# Refining a minibinder against a methyltransferase, round by round

The target is the methylated-DNA--protein-cysteine methyltransferase from Lawsonella, possibly one domain of it.

Target sequence: MFADDATSAPAEFLSFRTVSTPIGDILLAATAVGIVRVGLPTENPHLVATEVASRLGVPVRETSSLLDTAQTQLVEYFAGERLRFDVPLDWRFSDGFDLQVQRQLRHIPYGSTCSYKEVAKAIGNPHAMRAVGASCGANPLPILVPCHRVIRANGDLGGYRGGLPTKVALLTLEKQMLAQEDQAF

Starting binder sequence: MRRRRRRRRERRNLRIFLRFARRLLRRHSGDPEVRELFEELKELKKAFDEGDEGALAEFYEVLRRLIERLA

In silico complex, binder last:
């Protein structure tokens, strides 16, 4: 007897939303579980949407209350009014070491940075700095999972999935808004 | 129907971003370009509120320039 409970999401679907932001148009892709992909402006949001739809092979729906929530939080983030995201995430595009790294990134506070070495140490693999960098680059949920907050120990930016100008913009935004609050709240 | 809901959402978002830009202006009040960019954002939001759909894209372009100036 094959009980395919893994497909127990009979309403399995994919929904997309493009959100206008100060860094350009960001694609959000959602399943019933959560946000499954964030496409940065330099990644060609339409290409990202096509890739996700092809990869999942499920019906596409026009809207989702999850996308409404995520869009609101993303707008609040870019306006300096939100420091943490609490929208559900669907981690299905990450596994193994990448998932371990990407879950750790969520602990890096708004307006702060960590080095690749510090992240490697935090996950119990202090010699894995290059692998941490690769995992950051493979992050399917940039911004929501703040890989832009990871930099080199000497202060150099390293790389970024959305390109270095995008990384600079995100870090600049967070620095400007945090300084305004006098770091107290 | 969908167009009306999207338009209401965009109006709210522009209000939020104008508030954000005003906060940046207060921190950078000695920078005349920051003030000029803020005034452009105000005019574009007004235009969008009055039905100029093209003002939406222009608003975000000006907002992007504001962020870039502070980088």
């Amino acid at each position: 007897m094959f009980a395919d409970d893994a497909t127990s999401a009979p309403a399995e679907f994919l929904s997309f939303r493009t959100v206008s932001t100060p860094i350009g148009d960001i694609l959000l892709a959602a399943t019933a579980v959560g946000i499954v992909r964030v496409g940065l402006p330099t990644e060609n949001p339409h290409l990202v949407a096509t890739e996700v739809a092809s990869r999942l092979g499920v019906p596409v729906r026009e809207t989702s209350s999850l996308l409404d929530t995520a869009q609101t939080q993303l707008v609040e983030y870019f306006a300096g009014e939100r420091l943490r995201f609490d929208v559900p995430l669907d981690w299905r595009f990450s596994d193994g070491f990448d998932l371990q790294v990407q879950r750790q990134l969520r602990h890096i506070p708004y307006g702060s940075t960590c080095s690749y070495k510090e992240v490697a140490k935090a996950i119990g693999n202090p010699h894995a700095m290059r692998a941490v960098g690769a995992s950051c680059g493979a992050n399917p949920l940039p911004i929501l999972v703040p890989c832009h907050r990871v930099i080199r120990a000497n202060g150099d930016l390293g790389g970024y999935r959305g390109g270095l100008p995008t990384k600079v913009a995100l870090l600049t935004l967070e620095k400007q808004m945090l300084a305004q609050e006098d770091q107290a709240f | 129907m969908r167009r009306r809901r999207r338009r209401r959402r965009e109006r709210r978002n522009l209000r939020i971003f104008l508030r954000f830009a005003r906060r940046l202006l207060r921190r950078h009040s000695g920078d005349p370009e920051v003030r000029e960019l803020f005034e452009e954002l105000k005019e574009l939001k007004k235009a969008f509120d009055e039905g100029d759909e093209g003002a939406l894209a222009e608003f975000y372009e000006v907002l992007r320039r504001l962020i870039e100036r502070l980088a």

All structures and all changes in binding described here are a computer model's predictions; none was observed in an experiment.

Round 1. The first baseline was the starting design, and two mutations were made to it together, R2Y and R27T, both on the binder's first helix. The double mutant scored level with the baseline, which was kept. R2 had paired its positive charge with the target's negative E62, and the uncharged Y2 made no lasting contact. R27 had rested against the target's A179 and Q180; the shorter T27 kept Q180, adding a hydrogen bond to it, and let go of A179. Nearby, the binder's R23 lost its contact with Q180 and its H28 lost a hydrogen bond to the target's Q176. Perhaps the lost charge pair mattered little at this edge, but with two mutations at once, opposing effects could also have cancelled.

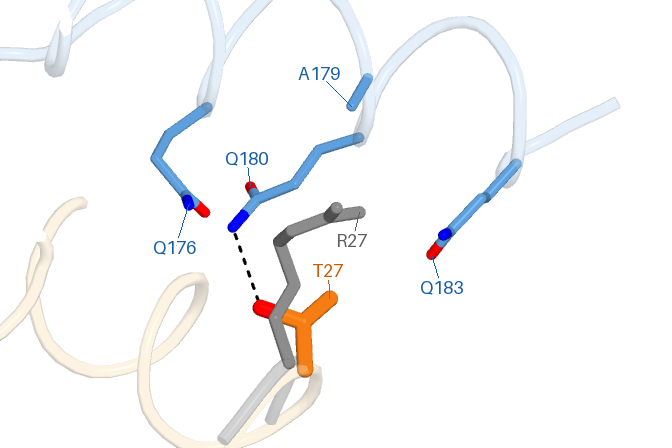
Close-up of R27T, with the old side chain in gray, the new one in orange and the target's residues, including Q176, A179 and Q180, in blue. These views use one predicted model apiece and draw its polar contacts as dashes; the discussion ignores those that don't recur across predictions.

Round 2. F17I changed a residue in the middle of the binder's first helix. The mutant was predicted to bind far worse than the baseline, so the mutation was dropped. In the baseline, F17 lay among the target's P22, V75, F78 and A79, a greasy patch made by a loop and a helix. With I17, the model did not settle on a trustworthy placement of the binder, so there are no new contacts to compare. Isoleucine is also greasy, but it is smaller and has no aromatic ring, and the likely inference is that it fills this patch poorly.

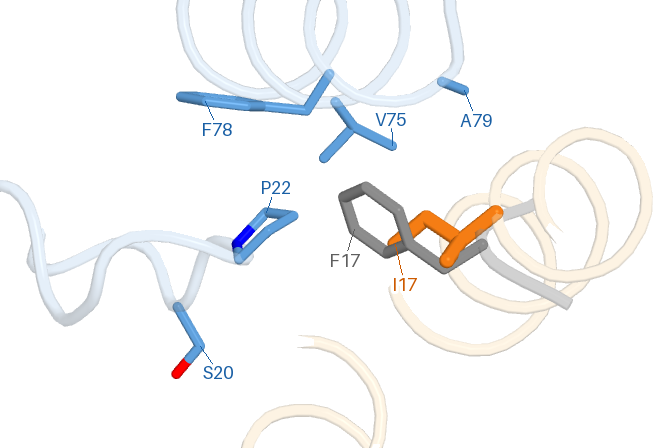
Close-up of F17I beside the target's P22, V75, F78 and A79.

Round 3. F20M replaced another phenylalanine, one turn further along the same helix. This mutation was expected to enhance affinity, a plain improvement, and the design carrying M20 became the new baseline. F20 had touched the target's A79, L173 and M177. M20 stayed against A79 and M177 but no longer reached L173, and the binder's R27 lost its contact with A179. Methionine is greasy like phenylalanine but has no ring, so the oily character of the spot was preserved. The contact list became shorter, however, so it does not explain the gain.

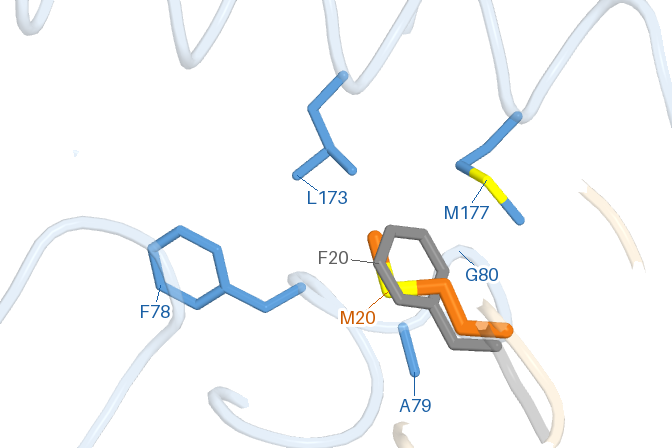
Close-up of F20M beside the target's A79, L173 and M177.

Round 4. R27L was made near the end of the first helix, now in the M20 background. By the score it was neither superior nor inferior to the baseline, which stayed in place. R27 had been hydrogen-bonded to the target's Q176, through both its side chain and its backbone, and had lain against Q180. L27 could form no such bonds, yet it rested on both Q176 and Q180. Elsewhere, M20 gained the target's P22, while R2 came away from E62 and R23 lost a hydrogen bond from its own backbone to Q180. One reading is that greasy contact made up for the lost polar bonds.

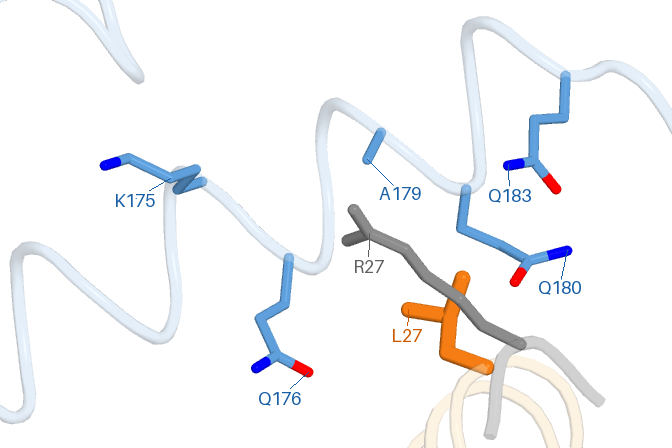
Close-up of R27L beside the target's Q176, A179 and Q180.

Round 5. F17Y returned to the middle of the first helix, this time keeping an aromatic ring and adding a hydroxyl group. Predicted affinity was essentially unchanged, and the baseline was retained with F17. Y17 touched the same four target residues as F17 had: P22, V75, F78 and A79. The only listed loss was the contact between the binder's R2 and the target's E62. The shared ring probably accounts for the similar result, with the extra hydroxyl bringing no visible new partner.

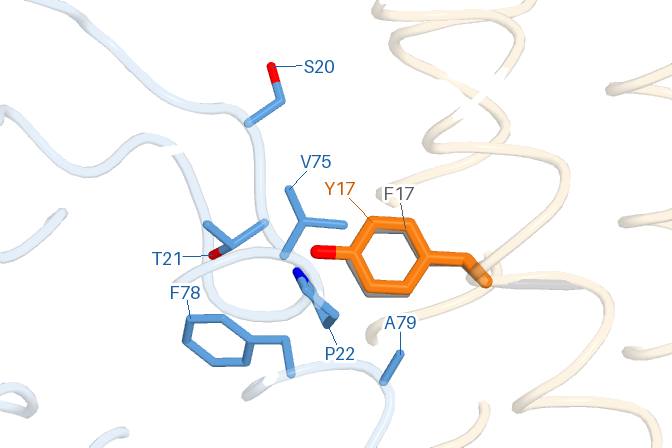
Close-up of F17Y beside the target's P22, V75, F78 and A79.

Round 6. H28N altered the loop residue that follows the first helix. The mutant scored about the same as the baseline, and H28 was kept. Both the histidine and the asparagine formed a hydrogen bond with the target's Q176. Around them, the binder's R27 gained contact with A179 but lost its bond to the backbone of Q176, and R2 again moved off E62. Asparagine is small and polar, so it could plausibly take over histidine's one clear role here.

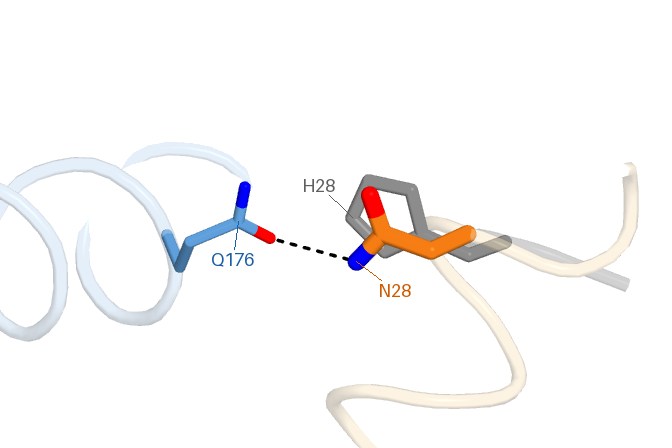
Close-up of H28N beside the target's Q176.

Round 7. R27H and I67Y were introduced together, the first on helix 1 and the second on the binder's third helix. The pair was expected to reduce affinity, and neither mutation was carried forward. H27 kept contact with the target's Q180 but lost both of R27's hydrogen bonds to Q176. I67 had sat against P22 and A169; the larger Y67 touched P22, I23 and L173 instead. The binder's R23 gained a salt bridge with the target's E81 but lost its backbone's bond to Q180, and H28 lost its bond to Q176. The loss of polar bonding around Q176 may have contributed, but this round cannot say which mutation did the harm.

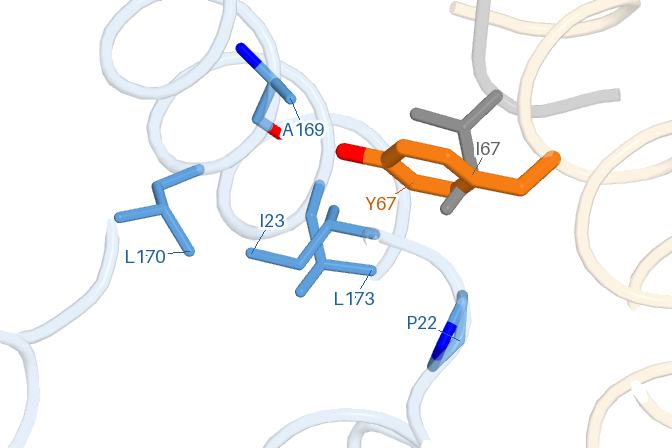
Close-up of I67Y beside the target's P22, I23, A169 and L173.

Round 8. L24H put a polar ring in place of a greasy side chain on the first helix. It scored below the baseline, and L24 stayed. L24 had rested on the target's M177, whereas H24 touched Q176. The surroundings shifted too: R23 gained a salt bridge with E81, and the backbone of the binder's L70 formed a hydrogen bond with Q176. Against that, R23's backbone lost its bond to Q180, and both R27 and H28 lost hydrogen bonds to Q176. A likely reason for the drop is that histidine is more polar than leucine and gave up the oily contact with M177.

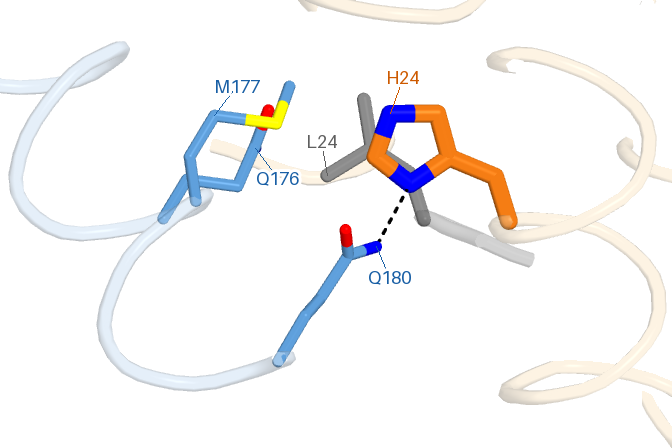
Close-up of L24H beside the target's Q176, M177 and Q180.

Round 9. F17W and L24A were made together, enlarging one side chain on the first helix and trimming another. The double mutant was inferior by the score, and by a large margin, so the baseline stood. W17 still touched the target's P22, V75, F78 and A79, just as F17 had. A24, by contrast, made no lasting contact, where L24 had rested on M177. New contacts appeared from the binder's R12 to T72, I16 to E76 and R23 to E81, while R23, R27 and H28 each lost a hydrogen bond to the target. Alanine is probably too small to reach M177, but tryptophan's extra bulk may also have hurt, and the two effects cannot be separated.

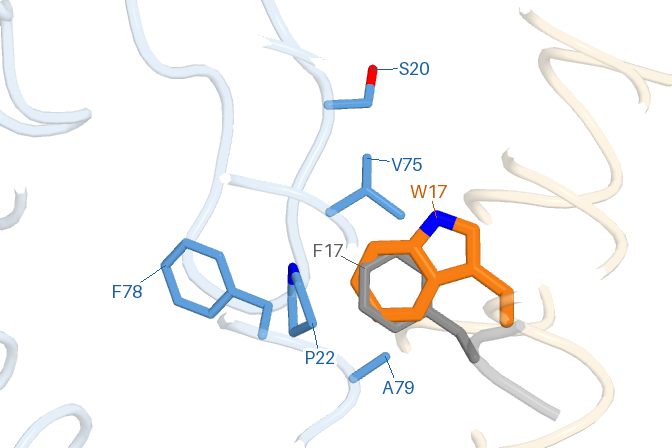
Close-up of F17W beside the target's P22, V75, F78 and A79.

Round 10. F17L tested a greasy side chain without a ring at position 17. The mutant was predicted to bind worse than the baseline, and F17 remained. L17 held on to the target's V75, F78 and A79 but lost P22. The binder's I16 also lost V75, and R2 lost E62, while R64 moved onto P22 and R23 bonded to the backbone of M177. Leucine is smaller than phenylalanine and not aromatic, which probably left the patch less well filled.

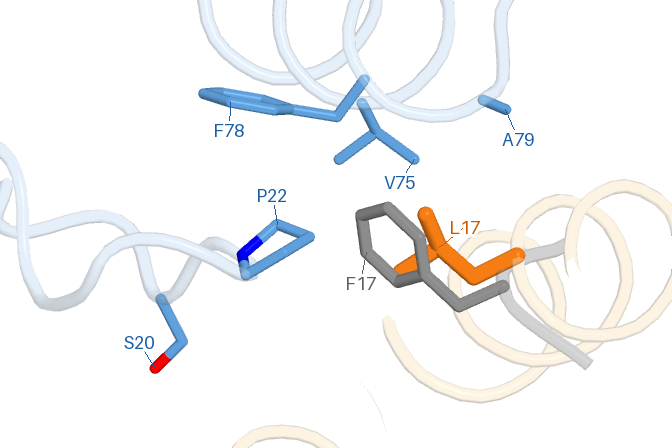
Close-up of F17L beside the target's P22, V75, F78 and A79.

Round 11. R23I exchanged a charged side chain on the first helix for a greasy one. It made little difference to predicted affinity, and the baseline kept R23. The arginine had lain against the target's Q180, with its backbone hydrogen-bonded to the same residue. I23 lost that bond but touched both M177 and Q180. Contacts from R2 to E62 and from L70 to Q176 also disappeared. Greasy contact with M177 may have offset what was lost.

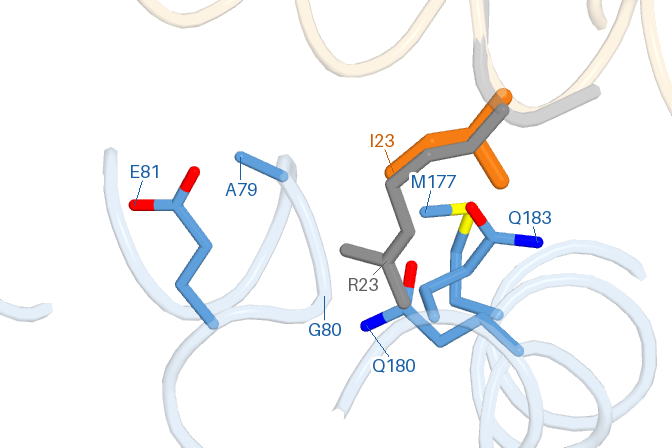
Close-up of R23I beside the target's A79, E81, M177 and Q180.

Round 12. H28Y placed a larger aromatic side chain in the loop after the first helix. The change was expected to reduce affinity, and H28 was retained. Y28 still formed a hydrogen bond with the target's Q176, as H28 had. Nearby, R23 gained a salt bridge with E81 and R27 gained A179, while R27 lost Q180 and R2 lost E62. These contacts do not explain the decline; tyrosine's greater size is a possible cause, since the smaller asparagine had been tolerated here.

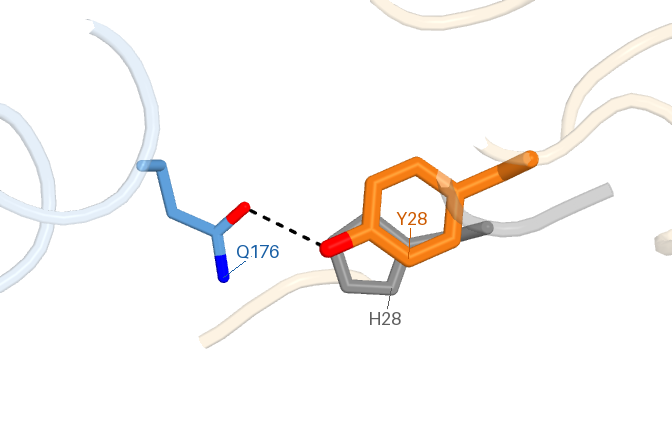
Close-up of H28Y beside the target's Q176.

Round 13. L25S and I67V were combined, one on the first helix and one on the third. The double mutant scored above the baseline, a plain gain, and became the new baseline with both mutations. Position 25 made no lasting contact with the target before or after, so any effect of S25 would be indirect. I67 had touched the target's P22 and A169; the slightly smaller V67 touched P22 and L173. M20 gained P22 and F78, although F17 lost A79, and R27 lost both Q180 and its bond to the backbone of Q176. The trimmer valine may have let the greasy side chains settle better, but the credit cannot be divided between the two mutations.

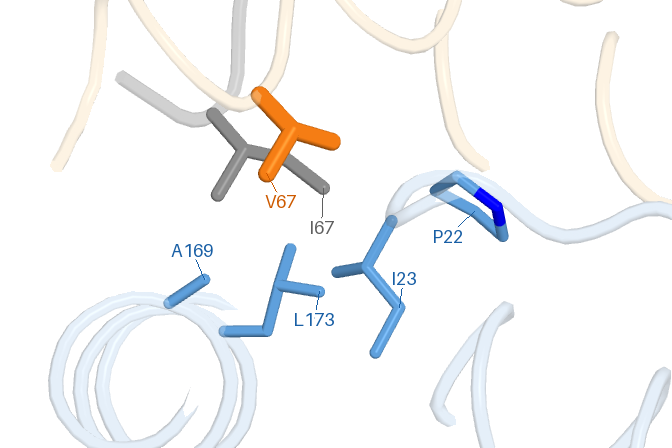
Close-up of I67V beside the target's P22, A169 and L173.

Round 14. R27L and L70T were made together on the new baseline, near the ends of the first and third helices. The result was on a par with the baseline, which did not change. R27 had held the target's Q176 by contact and a hydrogen bond; L27 lost the bond but touched both Q176 and Q180. L70 had only grazed T172, and T70 made similarly faint contact with T172 and Q176. M20 lost F78 and M177, and V67 lost L173. Those losses might have been expected to cost something, so the contacts do not fully account for the even result.

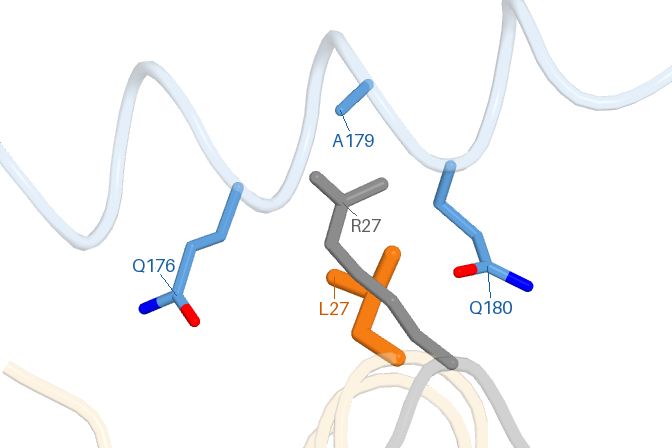
Close-up of R27L beside the target's Q176, A179 and Q180.

Round 15. F17Y was tried again, now with M20, S25 and V67 present. It scored level with the baseline, and F17 was kept. Both side chains touched the target's P22, V75 and F78, and the one listed loss was M20's contact with F78. As before, keeping the aromatic ring seems to be what preserved the prediction.

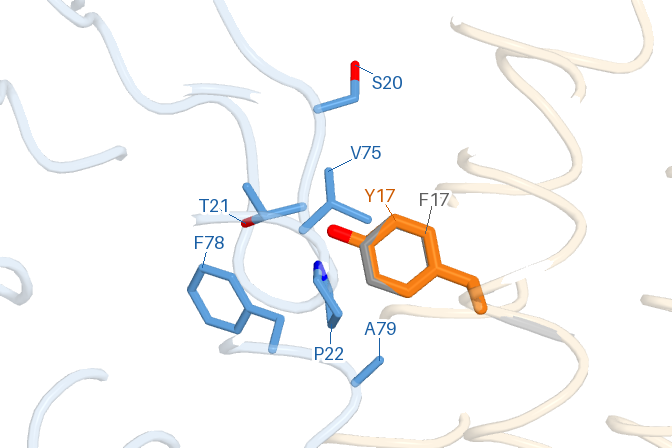
Close-up of F17Y beside the target's P22, V75 and F78.

The last baseline was therefore the best design overall. It carried F20M, L25S and I67V, and it was predicted to bind far better than the starting design.

Final binder sequence: MRRRRRRRRERRNLRIFLRMARRLSRRHSGDPEVRELFEELKELKKAFDEGDEGALAEFYEVLRRLVERLA

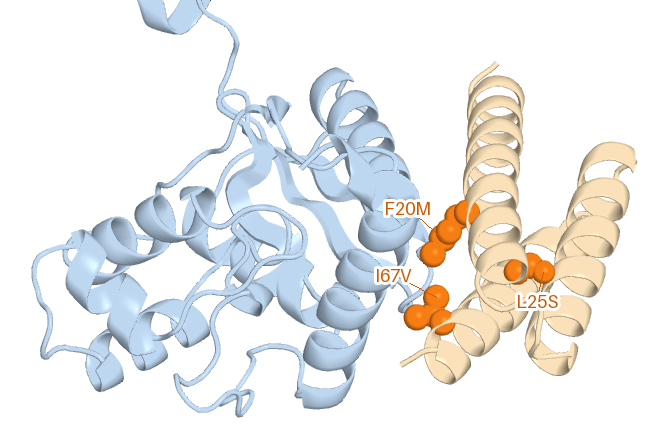
The whole final complex, with the target in pale blue, the binder in pale orange and the changed side chains M20, S25 and V67 as orange spheres.

Taken together, the predictions favor a binder whose first helix presents a greasy face to the target, with position 17 at its center. That position wants an aromatic ring of moderate size against the target's P22, V75 and F78. Phenylalanine and tyrosine scored alike, while leucine and isoleucine were worse. Tryptophan remains in doubt, because it was tested only alongside L24A.

Position 20 favored methionine over phenylalanine, near the target's A79 and M177. Position 24 favored leucine over polar histidine, and alanine looks like a poor choice, though it was never tested alone. On the third helix, position 67 appears to suit a compact greasy side chain facing P22. Valine came with a gain and tyrosine with a loss, but each arrived with a second mutation.

The rim was more forgiving. Position 27 accepted leucine in place of arginine, and position 23 accepted isoleucine. At position 28, histidine or asparagine was favored over tyrosine. The binder's R9 and R19 were modelled in salt bridges with the target's D68 and E81, but neither was varied, so their importance is untested. The main things to avoid are losing the ring at position 17 and putting a polar side chain at position 24.